# Fitting a minibinder to a phosphatase domain

The site on this target, a phosphotyrosine protein phosphatase I domain-containing protein, mixes aliphatic side chains, prolines and sulfur-containing residues with aspartates and exposed backbone. A binder must cover the greasy surface without leaving polar groups buried and unpartnered. The starting design is a helical minibinder of 63 residues.

Target sequence: MKEKNYLFVCVENAGRSKMAEAFARHIGMNAKSAGTIPSSSVNSMVAQAMKERGIDLTDSRPVMLDDNLINWADMVIIMGCSLQDACPAPVLAAMQKKIVDWNIPDPKGKTMDEVRSIRDTIEKKVLQLAGEVAQINRKK

Starting binder: PPETIEEWLEELLKEGKVSKADVLRFLLFSPEVQEEVFEEFKKRENFTKEEFSEFIFEALRRR

The predicted pose of the binder on its target:
């Protein structure tokens, strides 16, 4: 049985996609993350919020999204289109890749409590996504 | 010629004129940057993936 590859994408790769990647890897998923315009470092409040869950992002670095990463992925998860309610579905379908929009708020400029809420939302979505993977692994 | 951004992006992807990474990058831009890129490229018959990518990054730099 082929193990699926997951790619989490946001703009800076400093918050949402880093949290999703970390939660996914923590539960055994084959996950990577990238930014469309990566920043130089992980958001400090995000790193603090993840440390509260026992996950250390200190050495994690944002990376640039490229087609090699997209081609590697069986599924691409976008944390949310900027300034839109959702990415246009016809365009996502034309990319001939399974792409899902989670539409998660950007933690940049938020309070620590808001960042924690975003973190918890992402954790729940990763666990929901992993439910199918866990069932597959148990059948092996 | 395409009349909407959605039609335009679908055509570019179908014809292999843009990278998938640049389409995702475009989709995550603000509407102002998206409109700037669309207006510049919607009338072009030919361009390379490199030309598209360079314009996208230059448009961000000019903001």
């Amino acid at each position: 049985m082929k193990e699926k590859n997951y790619l989490f994408v946001c703009v800076e790769n400093a918050g949402r996609s880093k949290m999703a990647e970390a939660f996914a890897r923590h539960i055994g998923m084959n996950a990577k993350s990238a930014g469309t315009i990566p920043s130089s470092s992980v958001n400090s409040m995000v790193a603090q919020a993840m440390k509260e869950r026992g996950i250390d992002l200190t050495d994690s670095r944002p990376v640039m999204l490229d087609d090699n990463l997209i081609n590697w992925a069986d599924m691409v998860i976008i944390m949310g289109c900027s300034l839109q309610d959702a990415c246009p579905a016809p365009v996502l379908a034309a990319m001939q890749k399974k792409i899902v929009d989670w539409n998660i708020p950007d933690p940049k400029g938020k309070t620590m409590d808001e960042v924690r809420s975003i973190r918890d939302t992402i954790e729940k979505k990763v666990l929901q996504l992993a439910g199918e993977v866990a069932q597959i692994n148990r059948k092996k | 010629p395409p009349e909407t951004i959605e039609e335009w992006l679908e055509e570019l992807l179908k014809e292999g004129k843009v990278s998938k990474a640049d389409v995702l990058r475009f989709l995550l831009f603000s509407p102002e940057v998206q409109e700037e890129v669309f207006e510049e490229f919607k009338k072009r018959e030919n361009f390379t993936k490199e030309e598209f990518s360079e314009f996208i990054f230059e448009a961000l730099r000019r903001r």

All structures and binding outcomes here are computer predictions, not measurements. Each mutant is made from the incumbent, the best design so far, and compared with it.

## 1. E6D

Binder Glu6, in helix 1, rests against the target's Pro88 and Val91. Carrying E6D, the binder is predicted to be no different in strength from the incumbent, which stays. Aspartate keeps the charge and both partners, so the extra methylene of glutamate seems dispensable.

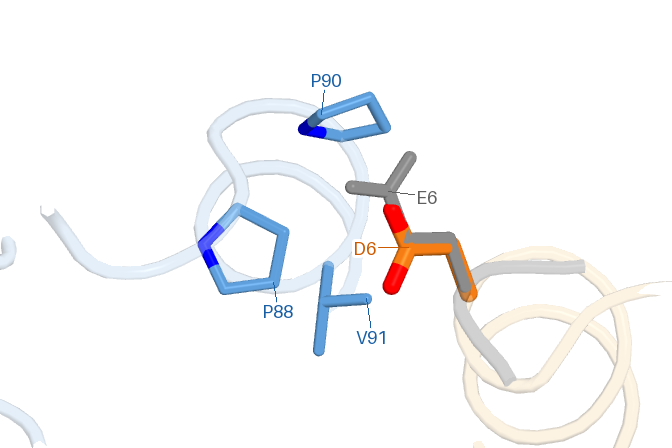
E6D beside target Pro88, Pro90 and Val91, with the old side chain gray, the new one orange and target residues blue. These views use one predicted model apiece and draw its polar contacts as dashes; the text follows the consensus of the predictions, so the two can differ.

## 2. L13I

Binder Leu13, also in helix 1, meets target Ala94 and Met95. If L13I were made, predicted binding would improve, so this mutant becomes the incumbent. Isoleucine keeps both partners while the binder shifts around it: Lys14 reaches target Ala94, Leu27 reaches target Val91, and the Leu28 backbone hydrogen-bonds to target Ser82. Binder Glu6 loses target Val91, and binder Lys20 its bond to the target's Met95 backbone. Branching at the β-carbon may seat the helix better.

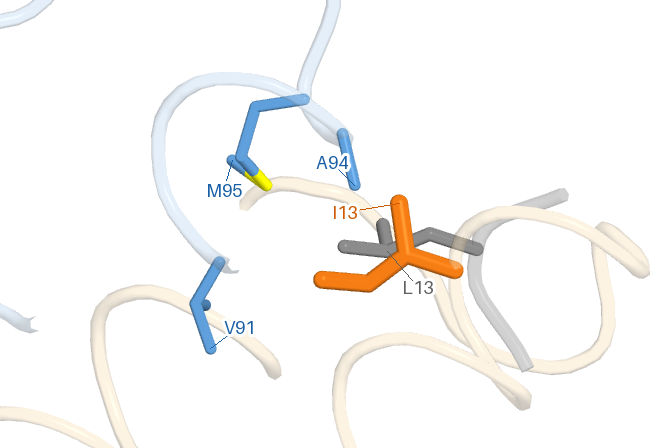
L13I with target Val91, Ala94 and Met95.

## 3. L27I

In helix 2, binder Leu27 touches target Val91. With L27I, modelled binding holds steady, and leucine is retained. Isoleucine trades Val91 for target Cys81 and Pro88, while binder Lys14 and Gln34 lose contacts. One nonpolar neighbour appears to substitute for another.

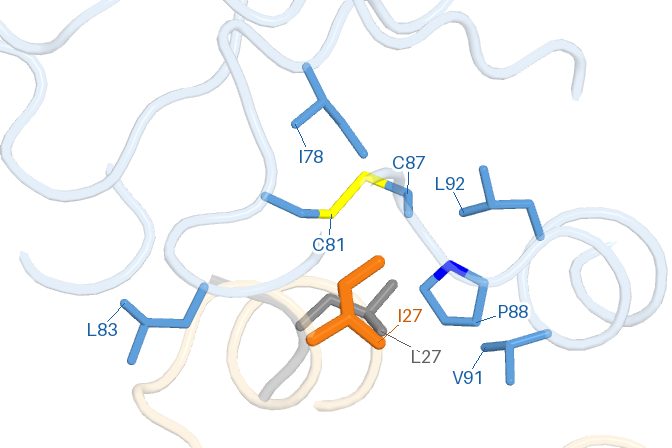
L27I among target Cys81, Pro88 and Val91.

## 4. L60V

Binder Leu60, in helix 4, lies against target Ile37. For the L60V variant, the predicted strength of binding grows, and the mutation is carried forward. Valine still touches Ile37, so the contacts do not explain the gain. A shorter side chain may simply fit this loop residue more comfortably.

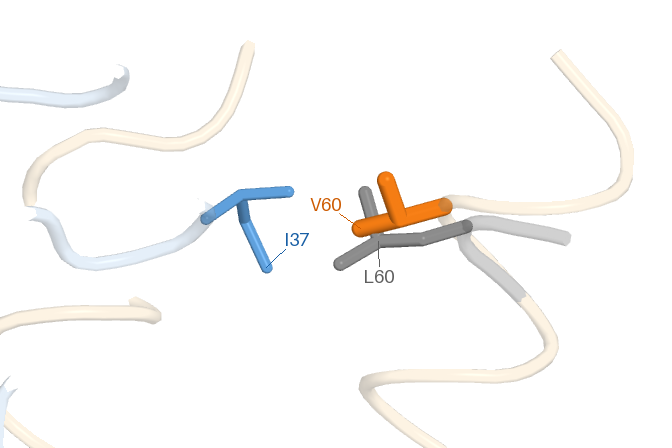
L60V against target Ile37.

## 5. A21S

Binder Ala21, early in helix 2, sits against target Leu65 and Asp66, and its backbone hydrogen-bonds to target Asp67. A21S, applied to this binder, is expected to yield an equivalent of the incumbent and is not kept. Serine preserves these contacts and adds a side-chain bond to Asp67, while binder Leu28 reaches target Thr36. The new bond may only repay the cost of removing water from the polar groups.

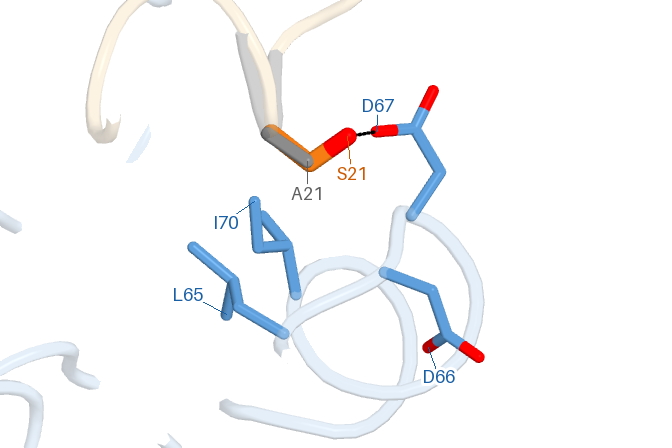
A21S near target Leu65, Asp66 and Asp67.

## 6. F57W

Binder Phe57, in helix 4, covers target Ile37 and Met64. Mutant F57W has diminished predicted binding and is set aside. Tryptophan touches the same residues, but binder Arg25 loses its contact with target Ile37. The larger indole ring probably crowds this part of the interface.

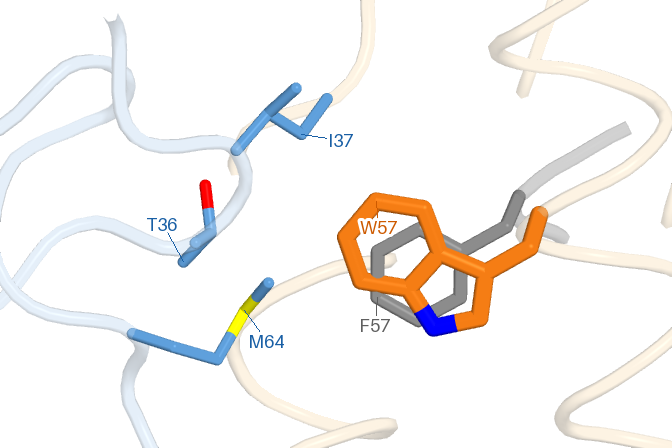
F57W with target Thr36, Ile37 and Met64.

## 7. L24V

Binder Leu24, in helix 2, nestles among target Leu65, Ile70 and Met95. Carrying L24V, the binder is computed to match the incumbent, which remains. Valine keeps Leu65 and exchanges the others for target Ile78, and binder Leu28 gains target Thr36. This hydrophobic hollow seems to accept a smaller occupant.

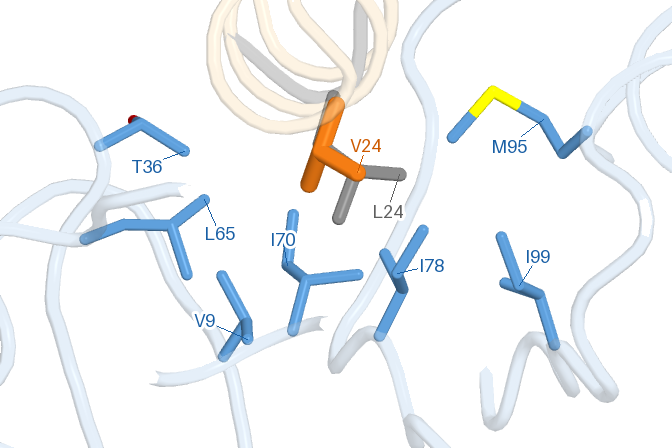
L24V among target Leu65, Ile70, Ile78 and Met95.

## 8. L24F

The same binder leucine, bordered by target Leu65, Ile70 and Met95, now becomes aromatic. If L24F were made, predicted binding would be essentially untouched, so Leu24 stays. The ring additionally reaches Val76, Ile78 and Ile99 in the target's strands, while binder Arg25 loses target Ile37. Deeper filling may be offset by displacement nearby; more contact need not mean a better design.

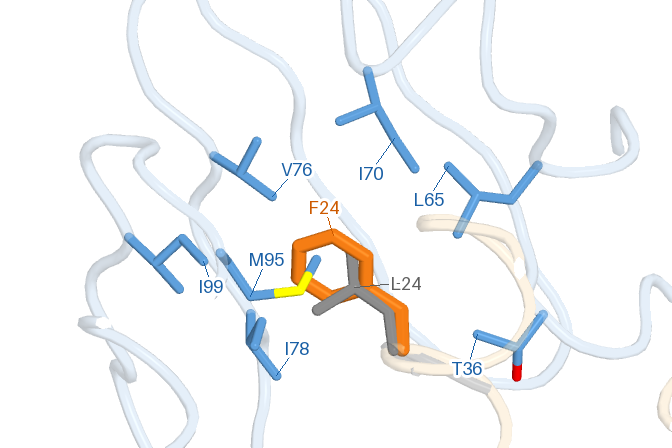
L24F with target Leu65, Ile70, Val76, Ile78, Met95 and Ile99.

## 9. F29L

Binder Phe29, in the loop after helix 2, touches target Ile37 and hydrogen-bonds through its backbone to target Ser82. With F29L, predicted binding improves, making this the new incumbent. Leucine keeps the bond but gives up Ile37. A lost contact does not itself explain the gain, though removing the ring might let the loop settle with less strain.

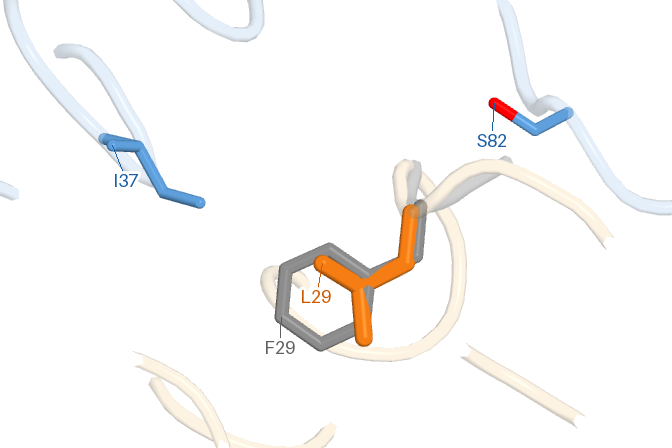
F29L near target Ile37 and Ser82.

## 10. A21I

The methyl group of binder Ala21 abuts target Leu65 and Asp66, while its backbone bonds to target Asp67. For the A21I variant, computed binding strength shrinks, and alanine is retained. Isoleucine touches all these residues, but the backbone bonds from binder positions 20 and 21 to Asp67 both disappear. Binder Lys20 also loses target Ile70, and binder Glu6 target Val91. The added bulk probably pushes the helix end away from the aspartate.

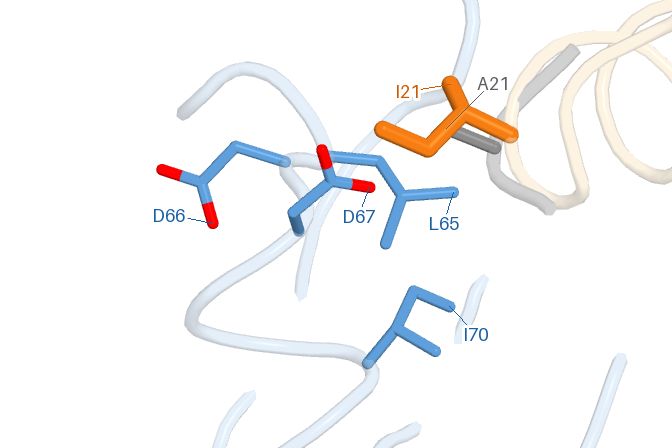
A21I with target Leu65, Asp66, Asp67 and Ile70.

## 11. S30E

Binder Ser30, a loop residue, only grazes target Ser82. S30E, applied to this binder, yields a predicted affinity like the incumbent's and is not adopted. Glutamate is equally peripheral, so its charge probably remains in water.

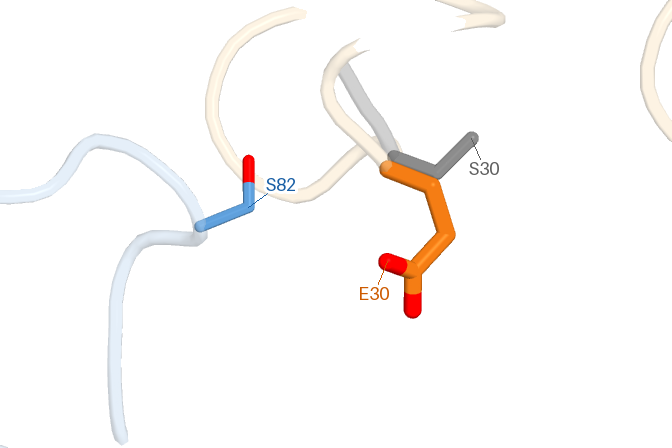
S30E near target Ser82.

## 12. E6V

In the incumbent, binder Glu6 contacts target Pro88, Pro90 and Val91. Mutant E6V shows preserved binding in the model, and glutamate stays. Valine keeps the prolines but loses Val91. With no acidic group required, this position appears to supply only modest surface contact.

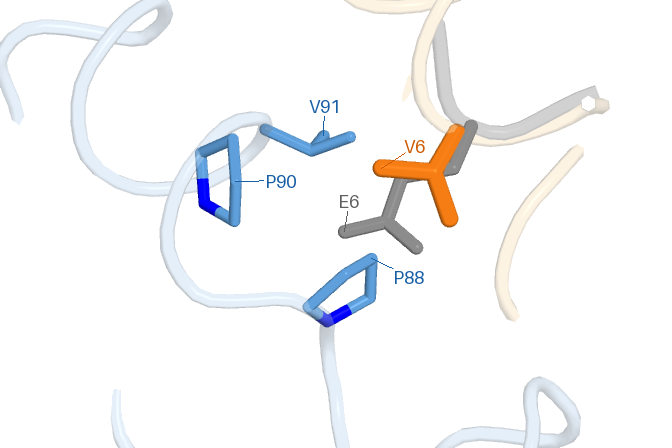
E6V beside target Pro88, Pro90 and Val91.

## 13. I13V

Binder Ile13 leans on target Ala94 and Met95. Carrying I13V, the binder is predicted to bind about as well as the incumbent, which is kept. Valine holds both partners; binder Lys14 gains target Ala94 and binder Glu6 loses target Val91. Valine shares isoleucine's β-branch, supporting the idea that shape matters more here than length.

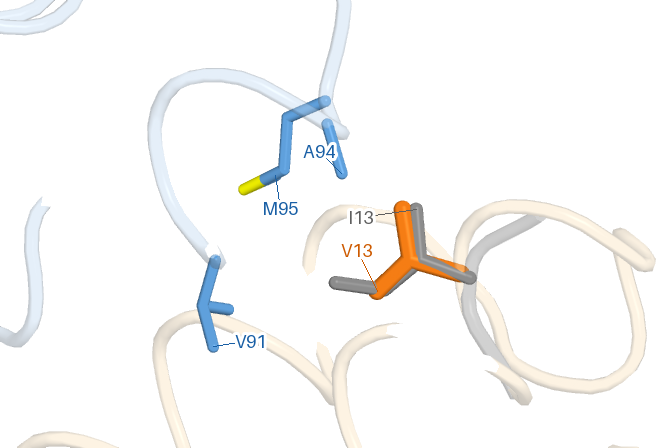
I13V with target Val91, Ala94 and Met95.

## 14. A21L

This mutation returns to binder Ala21, with its contacts to target Leu65 and Asp66 and its backbone bond to target Asp67. If A21L were made, predicted binding would be compromised, so it is dropped. Leucine extends to target Ile70, and binder Lys14, Leu24 and Leu28 gain contacts. However, both backbone bonds to Asp67 vanish again, along with binder Lys20's bond to target Asn71 and binder Glu6's contact with target Val91. Since leucine and isoleucine fare alike while serine is tolerated, size is the likely cause.

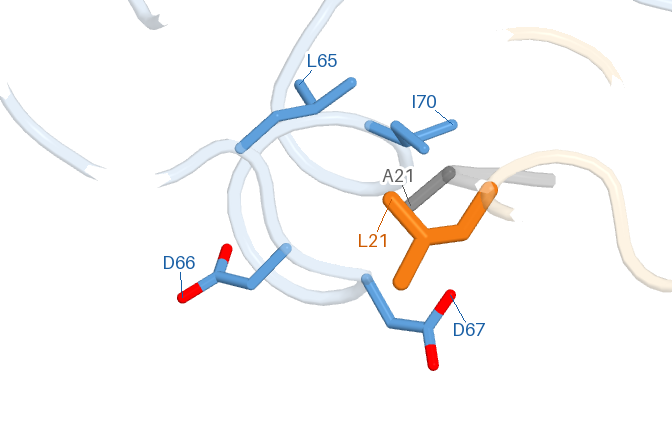
A21L with target Leu65, Asp66, Asp67 and Ile70.

## 15. V23A

Binder Val23, in helix 2, touches target Met95. With V23A, expected binding holds steady, and the incumbent stands. Alanine still reaches Met95. Binder Lys14 and Leu24 gain target Ala94 and Ile78 respectively, while binder Lys20 loses its bond to target Asn71. A methyl group seems sufficient here.

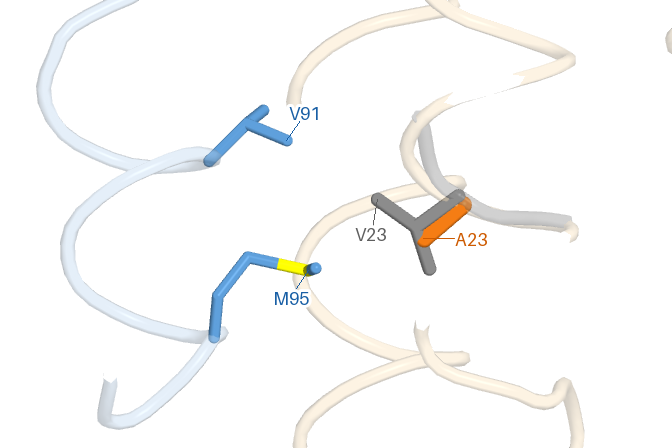
V23A near target Val91 and Met95.

## 16. L27M

Binder Leu27 now lies against target Pro88 and Val91. For the L27M variant, the modelled strength of binding persists, and leucine remains. Methionine keeps Val91 and swaps Pro88 for target Cys87 and Leu92, while binder Glu6 loses target Val91. As with isoleucine, a different nonpolar shape apparently finds equivalent partners.

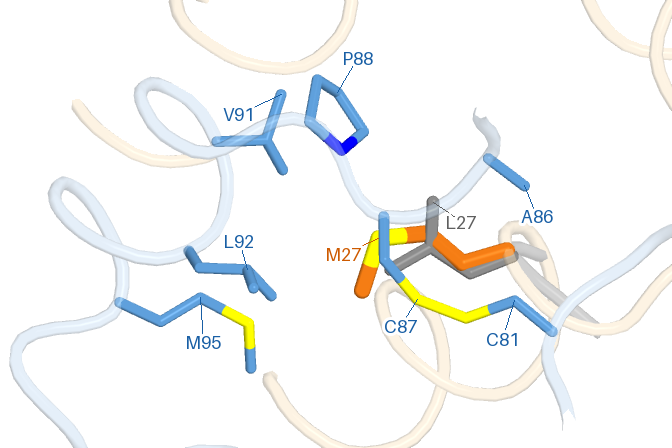
L27M among target Cys87, Pro88, Val91 and Leu92.

## 17. L9I

Binder Leu9, in helix 1, contacts target Val91. L9I, applied to this binder, is predicted to equal the incumbent and is not carried forward. Isoleucine makes the same contact, suggesting that either isomer supplies the necessary hydrophobic surface.

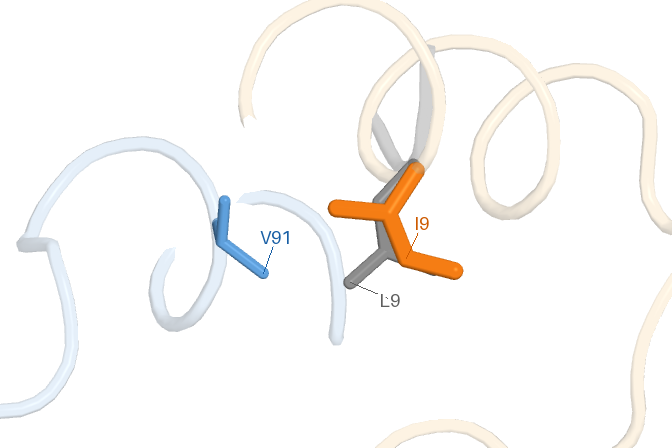
L9I against target Val91.

## 18. E6D

This mutation recurs in a binder that now carries L13I, L60V and F29L, with Glu6 touching target Pro88, Pro90 and Val91. In mutant E6D, predicted binding is preserved, and Glu6 stays. Aspartate loses Pro90, a contact that seems to contribute little.

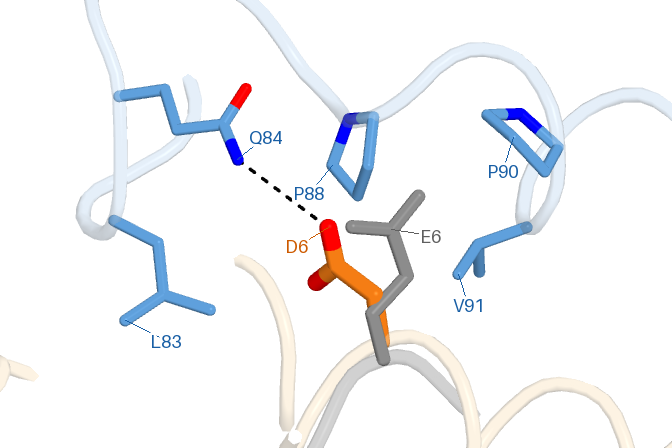
E6D with target Pro88, Pro90 and Val91.

## 19. L28T

Binder Leu28, at the end of helix 2, is surrounded by target Cys10, Val11, Ile78 and Cys81. Carrying L28T, the binder is computed to be on a par with the incumbent, which is retained. Threonine keeps only Val11 of these, but hydrogen-bonds to target Thr36 and, through its backbone, to target Ser82. Binder Leu27 gains target Cys81, while binder Lys20 and Leu24 lose target Asn71 and Ile70 respectively. Polar bonds may compensate for the lost packing.

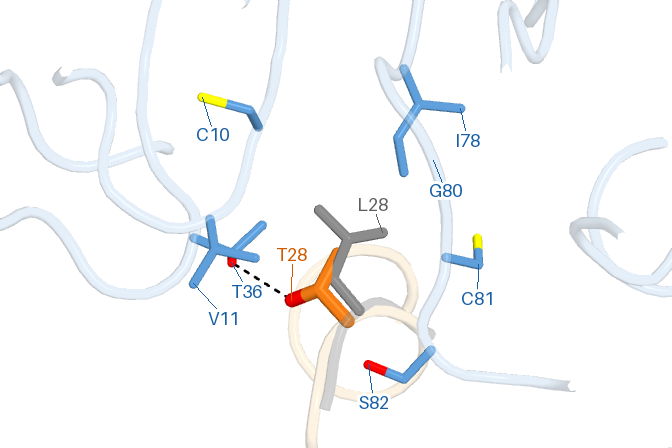
L28T among target Cys10, Val11, Thr36, Ile78, Cys81 and Ser82.

## What the target asks of a binder

The best design combines L13I, L60V and F29L. Its modelled interface is confident, and its predicted binding is far better than that of the starting design.

Final binder: PPETIEEWLEELIKEGKVSKADVLRFLLLSPEVQEEVFEEFKKRENFTKEEFSEFIFEAVRRR

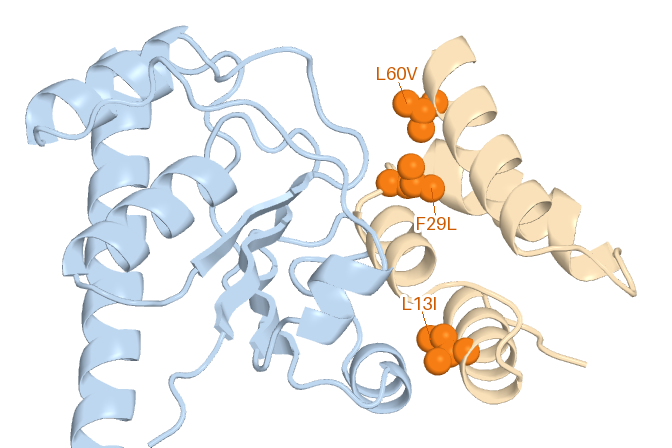
The final complex, with the target pale blue, the binder pale orange and side chains that differ from the start as orange spheres.

The predictions favor a largely nonpolar face. Binder positions 24, 27 and 28 cover the target surface around Leu65, Ile70, Ile78, Cys81 and Pro88. Leucine serves at each, with latitude in shape and room for a hydrogen-bonding threonine at 28. Binder positions 9, 13 and 23 meet target Val91, Ala94 and Met95 with aliphatic side chains, preferably β-branched at 13. Binder positions 6 and 30 are permissive.

The clearest polar preference is for the backbone of binder residues 20 and 21 to reach target Asp67, which calls for alanine or serine at 21. Binder Arg25 also bonds to the target backbone at Thr36 and Leu65, although its importance is untested.

Around target Ile37 and Met64, the predictions favor restraint: leucine over phenylalanine at binder position 29, valine over leucine at 60, and phenylalanine over tryptophan at 57. The main thing to avoid is added bulk, there or beside target Asp67, where it appears to displace existing interactions.